A tryptophan in a strand of the target, with a lysine close by, offers a broad aromatic face to the long first helix of a 76-residue minibinder. The target is a cell wall-binding protein from Lachnospiraceae, possibly a single domain of it. All structures and changes in binding described here are a computational model's predictions, not experimental observations.

Target sequence: MKKKWLILAVTMAMTVAQANTAMASIWIKDKTGWWYQHNNGSYTKGNWEKIRDRWYYFNSKGYLTTGWQEIKGVWYYLKPGGPMATGWQNIDNKWYYFHSSGRMAANGWVSGKYYMGSDGAMLTNTKTPDGYQVGADGKWVDAKK

Starting binder: QAIAALAGLTPEEREQLMSQQMEMELMMMRDEAQDRKNYKEFLKRNGLPYNPDESPNDAFDDDDDDDDPAAAAAQQ

Predicted structure:
């Protein structure tokens, strides 16, 4: 089929929507997964998008991603509903910390009390790589007692 | 009419889209419930009082420039 009729229909729909009301942005689920259609019919591919004060990541085909994701060398956790995790999170019975940007804390201290290992999991009942003891709750233990 | 049809959806299509929005909302509600459980457990483990006005999504990290993941990642 020639595409002229479809192209004309889409063009007219966009014009009418702009004249009366903007089309709503909407979540769509197909057989592959979820994607988010903007009011002009476009959608985000291979990138982050902020939707109602929450960040989401869409893969190169435009589908919502969930779970652990490494994006440009940075680890994130996308909650089951899609939003980027921030702050303290318990995932598979391990504690992780995500900065406000969503970046997973790793190989360092958080709040001066908790050490996050190379895989991001909070260390417990062990000595940190820089020589400090952390207890069962993950808190730094004062060496003087 | 073709013009009117371009602006509307069939009743079946509207119902399917509404059902999908409800499904997305339910998933977000489950995420929020899990966040509250995590926050309460974290406070309990640290001996801190529960504050119902706070949530785990209220990041208090002192080192991030903004909450834009693309901008923060570009520094690396």
């Amino acid at each position: 089929m020639k595409k002229k009729w479809l192209i004309l229909a889409v063009t007219m729909a966009m014009t009418v929507a702009q004249a009366n009301t903007a089309m709503a942005s909407i979540w769509i689920k197909d057989k592959t997964g979820w994607w988010y259609q903007h009011n002009n019919g476009s959608y985000t591919k291979g990138n982050w998008e902020k939707i109602r004060d929450r960040w989401y990541y869409f893969n190169s085909k435009g589908y919502l991603t969930t779970g652990w994701q490494e994006i440009k060398g940075v680890w994130y956790y996308l909650k089951p509903g899609g939003p980027m995790a921030t702050g303290w999170q318990n995932i598979d019975n391990k504690w992780y910390y995500f900065h406000s940007s969503g970046r997973m804390a790793a190989n360092g201290w958080v709040s001066g009390k908790y050490y996050m290992g190379s895989d991001g999991a909070m260390l417990t009942n062990t000595k940190t790589p820089d020589g400090y003891q952390v207890g069962a709750d993950g808190k730094w233990v004062d060496a003087k007692k | 009419q073709a013009i009117a049809a371009l602006a509307g959806l069939t009743p079946e299509e509207r119902e399917q889209l509404m059902s999908q929005q409800m499904e997305m909302e339910l998933m977000m509600m489950r995420d929020e419930a899990q966040d509250r459980k995590n926050y309460k457990e974290f406070l309990k483990r640290n001996g801190l009082p529960y504050n119902p006005d706070e949530s785990p999504n209220d990041a208090f990290d002192d080192d991030d420039d903004d909450d834009d993941p693309a901008a923060a990642a570009a520094q690396q």

That tryptophan is Trp34, and binder Gln20, Glu23, Met24 and Met27 gather around it. Farther along, the helix meets target Arg54, Lys79 and Trp95, before an acidic loop leads into a second helix. Each trial edits the template, the best binder so far, which is initially the starting design.

Trial 1 combines Ile3Ser, Met24Val and Asp61Tyr, and underperforms in silico. No reliable pose emerges, so the new contacts are unknown. In the template, Met24 lies against target Trp27 and Trp34, which a short, branched valine may struggle to reach. Loop residue Asp61 hydrogen-bonds through its backbone to target Tyr97, while Ile3 has no lasting partner.

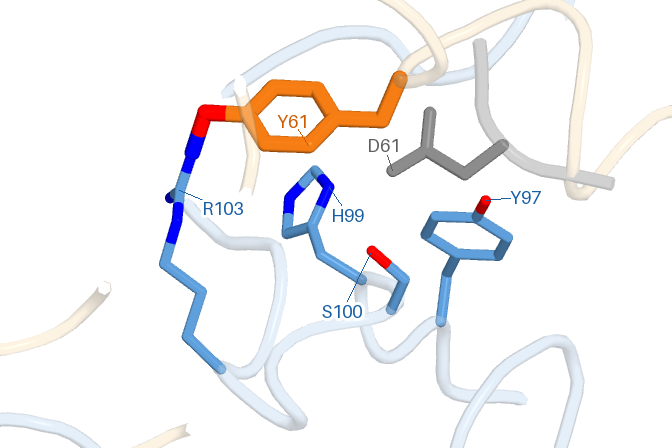
Asp61Tyr near target Tyr97, His99, Ser100 and Arg103, with the old side chain gray, the new one orange and target residues blue. Each close-up shows one of several predicted models, with close polar atoms joined by dashes; the text goes by what most predictions agree on, which may be fewer bonds.

With Glu23Phe and Ala70Ile in trial 2, predicted affinity decreases, and again the binder cannot be placed with confidence. Phenylalanine cannot reproduce Glu23's salt bridge to target Lys29, a plausible cost. The second-helix edit may also matter, although Ala70 only grazes target Trp48.

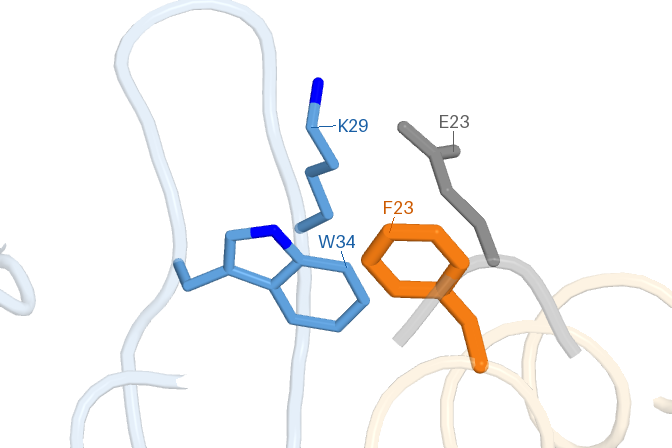
Glu23Phe beside target Lys29 and Trp34.

Trial 3, with Asp31Gln, Glu41Arg and Arg45Lys in the first helix, is predicted to diminish binding. Gln31 still rests on target Lys79 and Pro80 but lacks the aspartate's hydrogen bond to the Gly81 backbone. Positions 41 and 45 both leave target Trp95, and these losses appear to outweigh new packing elsewhere.

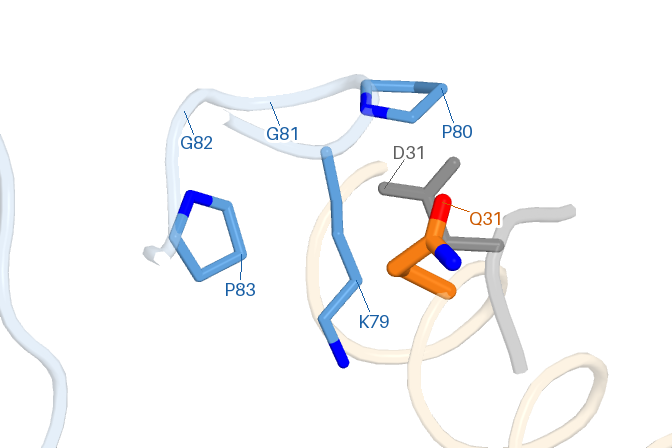
Asp31Gln beside target Lys79, Pro80 and Gly81.

Glu41Gln, Pro56Ala and Ala70Leu underperform in silico in trial 4. Gln41 stays on target Trp95, and Leu70 adds packing against target Trp48 and Trp55. However, loop position 56 loses its faint touch on target Thr86 and Trp88, and binder Leu17 leaves target Ile26. Removing the proline may loosen the loop.

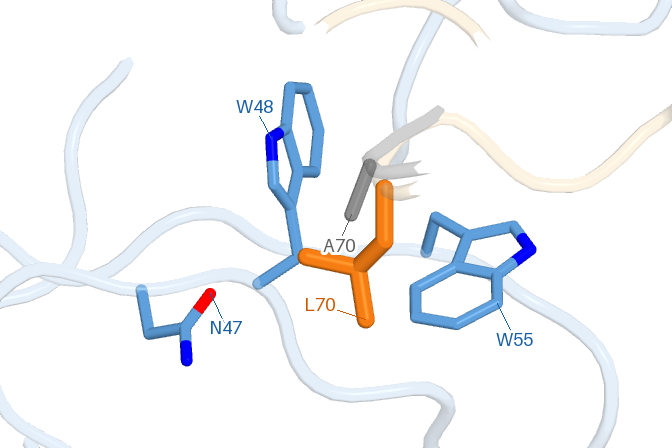
Ala70Leu with target Asn47, Trp48 and Trp55.

Trial 5 pairs Met24Tyr with Asn46Phe, and predicted affinity falls, leaving no dependable pose. A rigid ring may fit between target Trp27 and Trp34 less well than flexible methionine. Phenylalanine also cannot supply Asn46's hydrogen bond to target Tyr114, so either edit could be responsible.

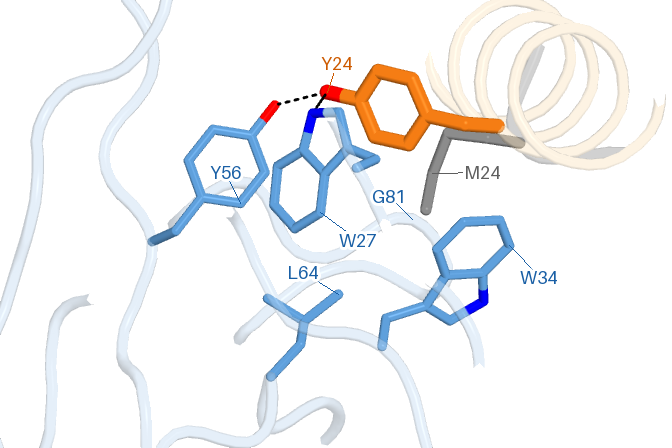
Met24Tyr among target Trp27, Trp34, Tyr56 and Leu64.

In trial 6, Arg45Met and Phe60Trp outperform the template in silico. Met45 keeps the arginine's contact with target Trp95 and adds Asp137. In the loop, Phe60 only brushed target Trp88 and Tyr97, whereas Trp60 packs against the former and makes a backbone hydrogen bond to the latter. An uncharged chain and a larger ring plausibly suit this aromatic patch, and both are carried forward.

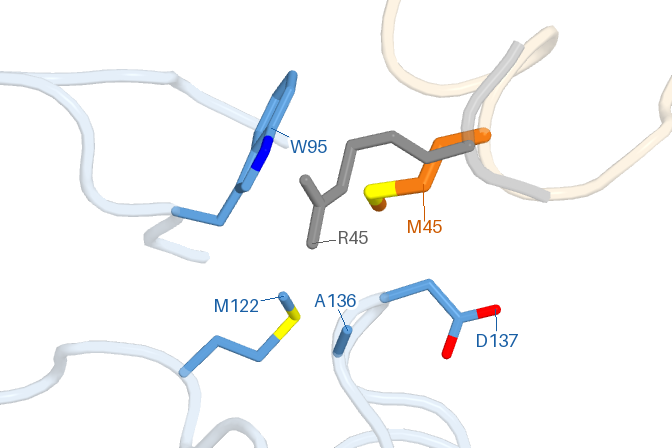
Arg45Met with target Trp95, Met122 and Asp137.

Trial 7 brings Gln1Arg, Ala2Glu and Asp66Glu, and predicted affinity is essentially unchanged. The first two positions still find no stable partner, while Glu66 skims target Ser100 and Ser101, much as the aspartate skimmed Ser101. The pose shifts, but the template stays.

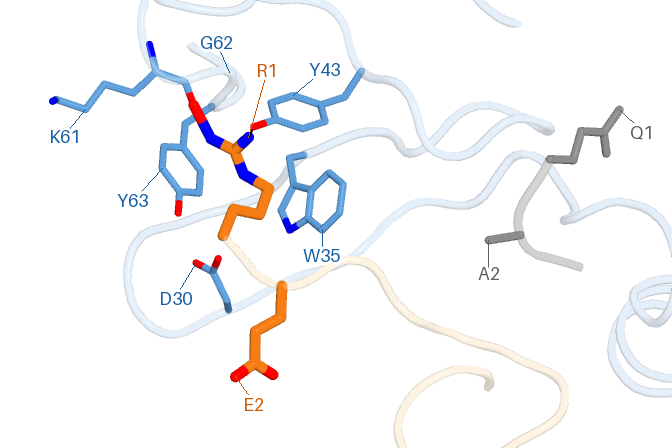
Gln1Arg and Ala2Glu near target Trp35, Tyr43 and Tyr63, with the old binder laid onto the new pose.

Gln20Glu, Met45Pro and Asp66Phe, in trial 8, are predicted to diminish binding. Glu20 keeps its packing but loses the hydrogen bond to the backbone of target Lys29, and Phe66 makes only glancing contact. Pro45 gives up target Trp95 and Asp137 and probably distorts the helix. As the pose moves, binder Asp31, Asp35 and Asn38 also shed contacts.

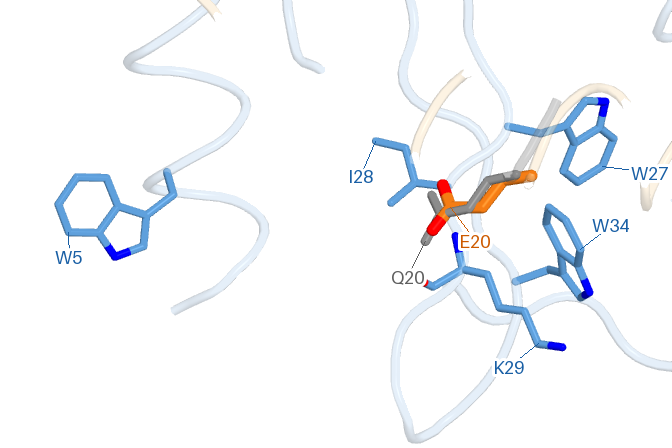
Gln20Glu beside target Ile28, Lys29 and Trp34.

Predicted affinity increases in trial 9 with Gln1Pro, Ala2Lys and Asn46Ala. In a shifted pose, the previously idle N-terminus engages: Pro1 lies against target Trp35, Tyr43 and Tyr63, binder Ile3 meets target Gln37 and Gly41, and Lys2 sits at the fringe. Proline's ring suits aromatic faces, which may explain the gain. Ala46 trades a hydrogen bond with target Tyr114 for a backbone one with Lys139. All three edits join the template.

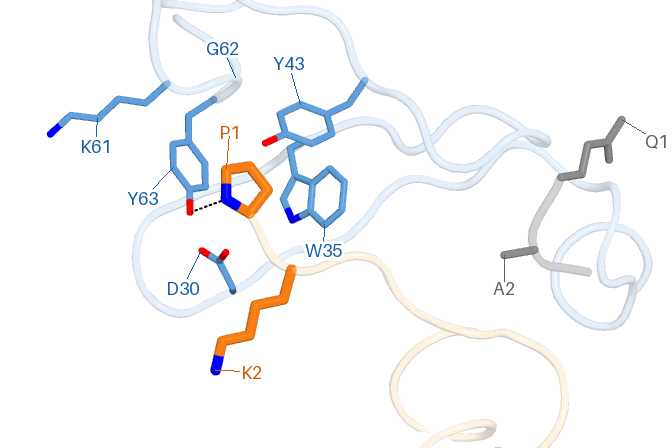
Gln1Pro and Ala2Lys by target Trp35, Tyr43 and Tyr63, with the old binder superposed on the new pose.

Trial 10, with Gln20Ile, Asp61Met and Asp68Ser, performs on a par with the template in silico and is not kept. Ile20 exchanges target Lys29, hydrogen bond included, for Ile28 while staying on Trp34. Met61 loses the aspartate's contacts with target Val110 and Ser111, and Ser68 remains on target Trp55. Nonpolar packing may offset the lost polar bonds.

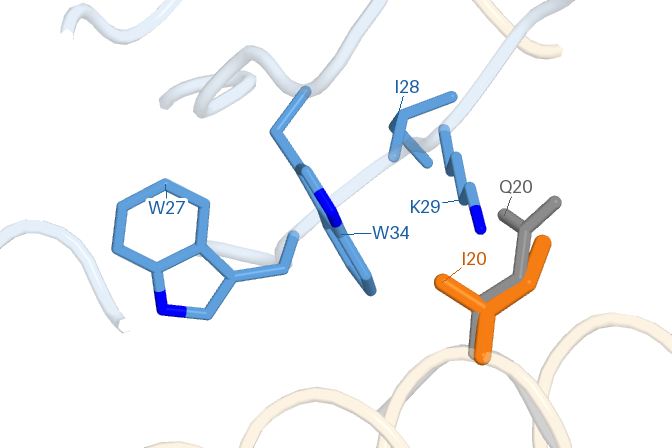
Gln20Ile with target Ile28, Lys29 and Trp34.

Ala4Val and Pro69Ala, in trial 11, are predicted to boost binding, and both are retained. Val4 preserves a backbone hydrogen bond to target Gln37 and adds hydrophobic contact with Ile28. Ala69 abandons the proline's packing on target Trp48, Trp55, Tyr76 and Met84 as the pose shifts. That second-helix patch thus seems dispensable, though the benefit cannot be assigned to one edit.

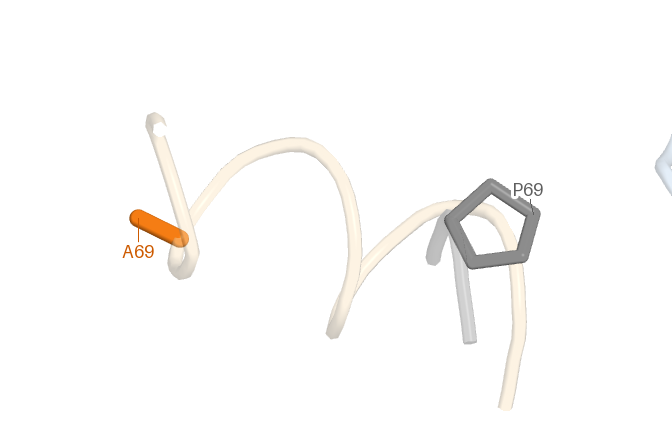
Pro69Ala, with the old binder laid onto the new pose and no target residue near enough to draw.

Trial 12 introduces Met27Tyr, Asp31Leu and Asn38Thr along the first helix, and predicted affinity decreases. Tyr27 loses target Trp34. Leu31 packs against target Lys79 and Pro83 but cannot hydrogen-bond to Gly81 as the aspartate did. Thr38 touches target Trp95 in place of the asparagine's hydrogen bonds to Gln89 and Asn90. In this shifted pose, added packing seems a poor exchange for those polar links.

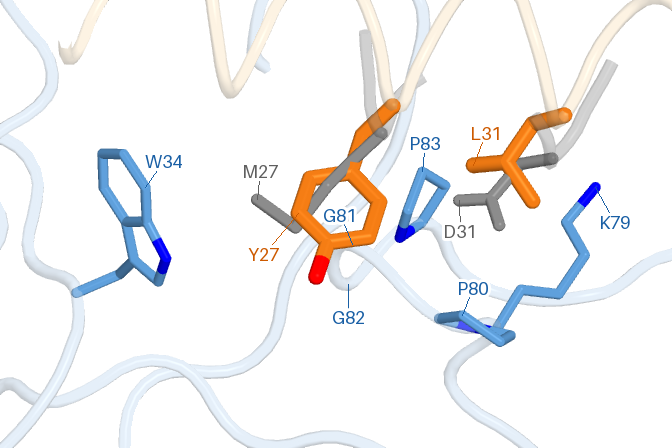
Asp31Leu and Met27Tyr with target Trp34, Lys79, Gly81 and Pro83.

Glu25Gln and Gln75Arg leave predicted affinity about level in trial 13 and are set aside. Position 25 swaps a salt bridge with target Arg52 for packing on target Ala9 and Met12, apparently an even trade. Position 75 has no lasting contact in either form.

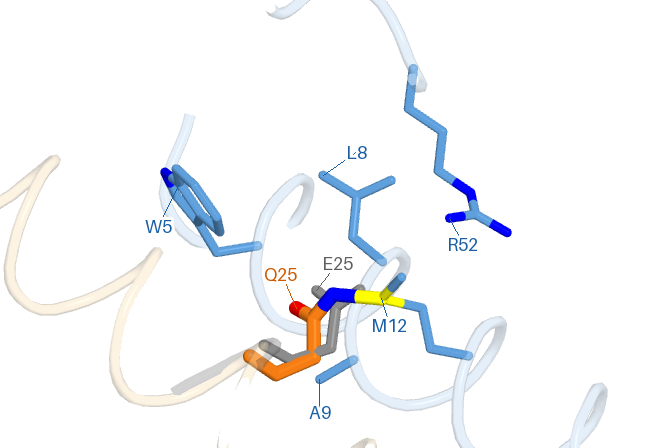
Glu25Gln near target Ala9, Met12 and Arg52.

In trial 14, Val4Ala and Phe42Leu underperform in silico. Ala4 keeps its backbone hydrogen bond but no longer reaches target Ile28. Leu42 holds target Trp88 and Trp95 yet misses Tyr114, which the phenylalanine also touched. The pose shifts, and both smaller side chains probably leave hydrophobic surface uncovered.

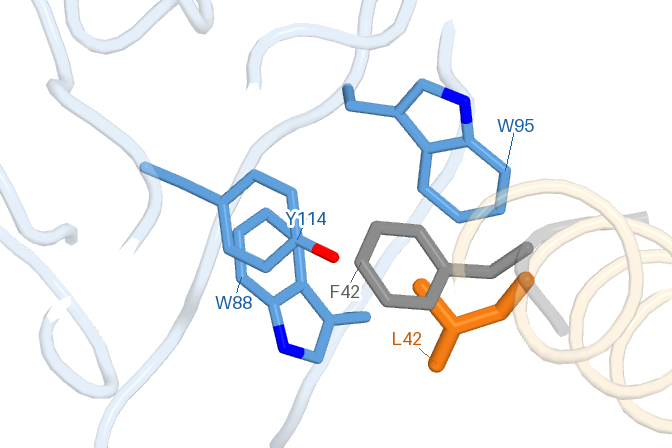
Phe42Leu among target Trp88, Trp95 and Tyr114.

Trial 15 tests Ala7Tyr and Leu17Tyr, with no appreciable change in predicted binding. Tyr7 packs against target Met23, where alanine only grazed Ala22, and Tyr17 adds target Ile28 to the existing Ile26 contact. The rings are accommodated without evident benefit, so the template stands.

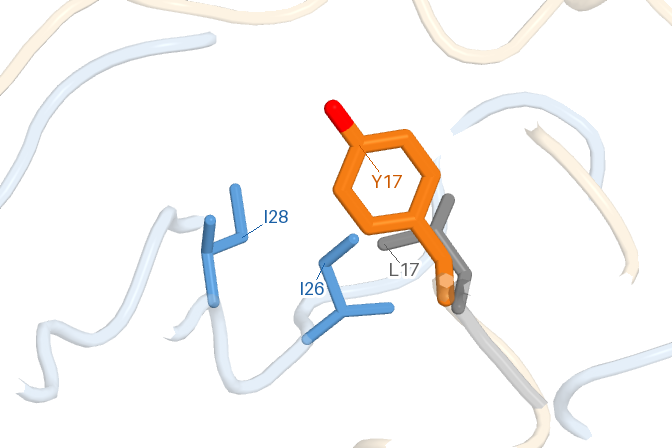
Leu17Tyr beside target Ile26 and Ile28.

With Arg14Asp and Asp63Asn, trial 16 is predicted to diminish binding. Neither position has a steady partner before or after, so direct contacts do not explain this. The effect may be indirect, since binder Ile3 loses target Trp35 and binder Met28 loses target Arg54.

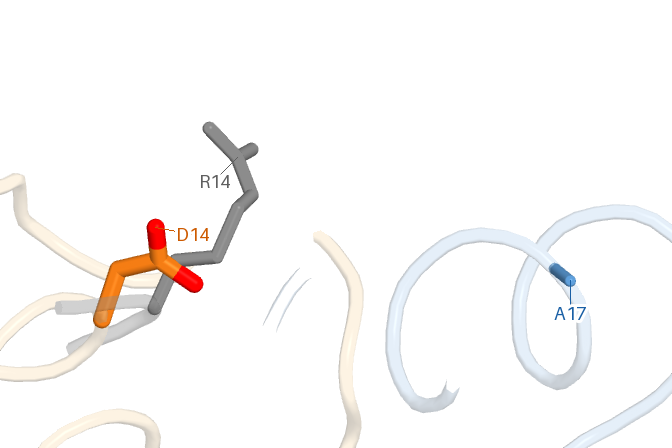
Arg14Asp near target Ala17.

Trial 17 combines Met28Leu, Leu43Met and Glu54Val, and outperforms the template in silico. Leu28 keeps the methionine's packing on target Arg54 and adds Gly81 and Pro83, suggesting that a branched side chain fills this spot better. Positions 43 and 54 remain off the interface, though they could influence the pose. It shifts so that binder Leu6, Met18 and Met22 meet target Ala19, Val16 and Leu8, respectively. All three edits are kept.

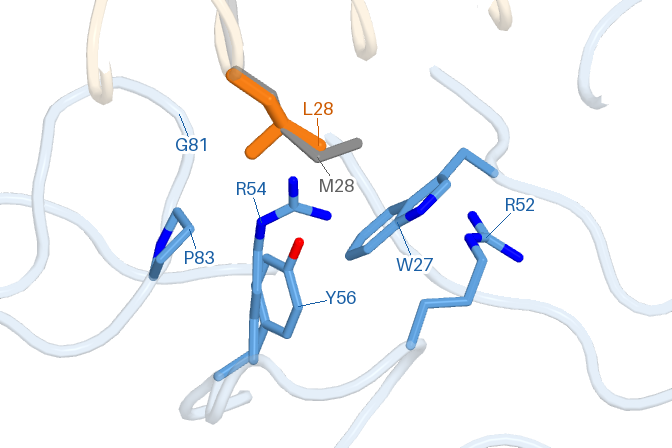
Met28Leu with target Arg54, Gly81 and Pro83.

This design, carrying the edits of trials 6, 9, 11 and 17, is the best overall. It far outperforms the starting binder in silico, and its interface is predicted with confidence.

Final binder: PKIVALAGLTPEEREQLMSQQMEMELMLMRDEAQDRKNYKEFMKMAGLPYNPDVSPNDAWDDDDDDDDAAAAAAQQ

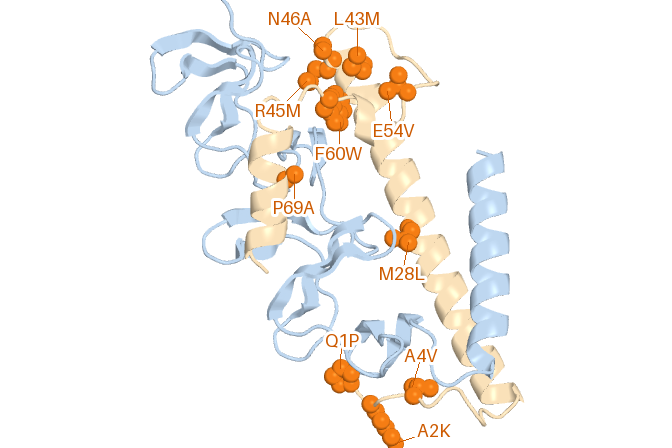
The final complex, with the target pale blue, the binder pale orange and side chains that differ from the start as orange spheres.

The predictions favor a binder that covers this target's aromatic patches, although grouped edits leave each position's share uncertain. At the N-terminus, that means nonpolar Pro1, Ile3 and Val4 against target Trp35, Tyr43, Tyr63 and Ile28. Target Trp34 is best served by flexible methionines at binder positions 24 and 27, with Leu28 covering the neighboring Gly81 and Pro83. Around target Trp88 and Trp95, the preference is for large hydrophobic side chains: Phe42, Met45 and Trp60.

Between these patches, the favored designs keep binder Glu23, Glu32 and Asp35 paired with target Lys29, Arg54 and Lys79, and retain hydrogen-bonding Asp31 and Asn38. The predictions argue against replacing the polar residues at 23, 31 and 38 with hydrophobic or mismatched ones, putting valine or tyrosine at 24, shrinking positions 4 and 42 together, or placing proline within the helix at 45.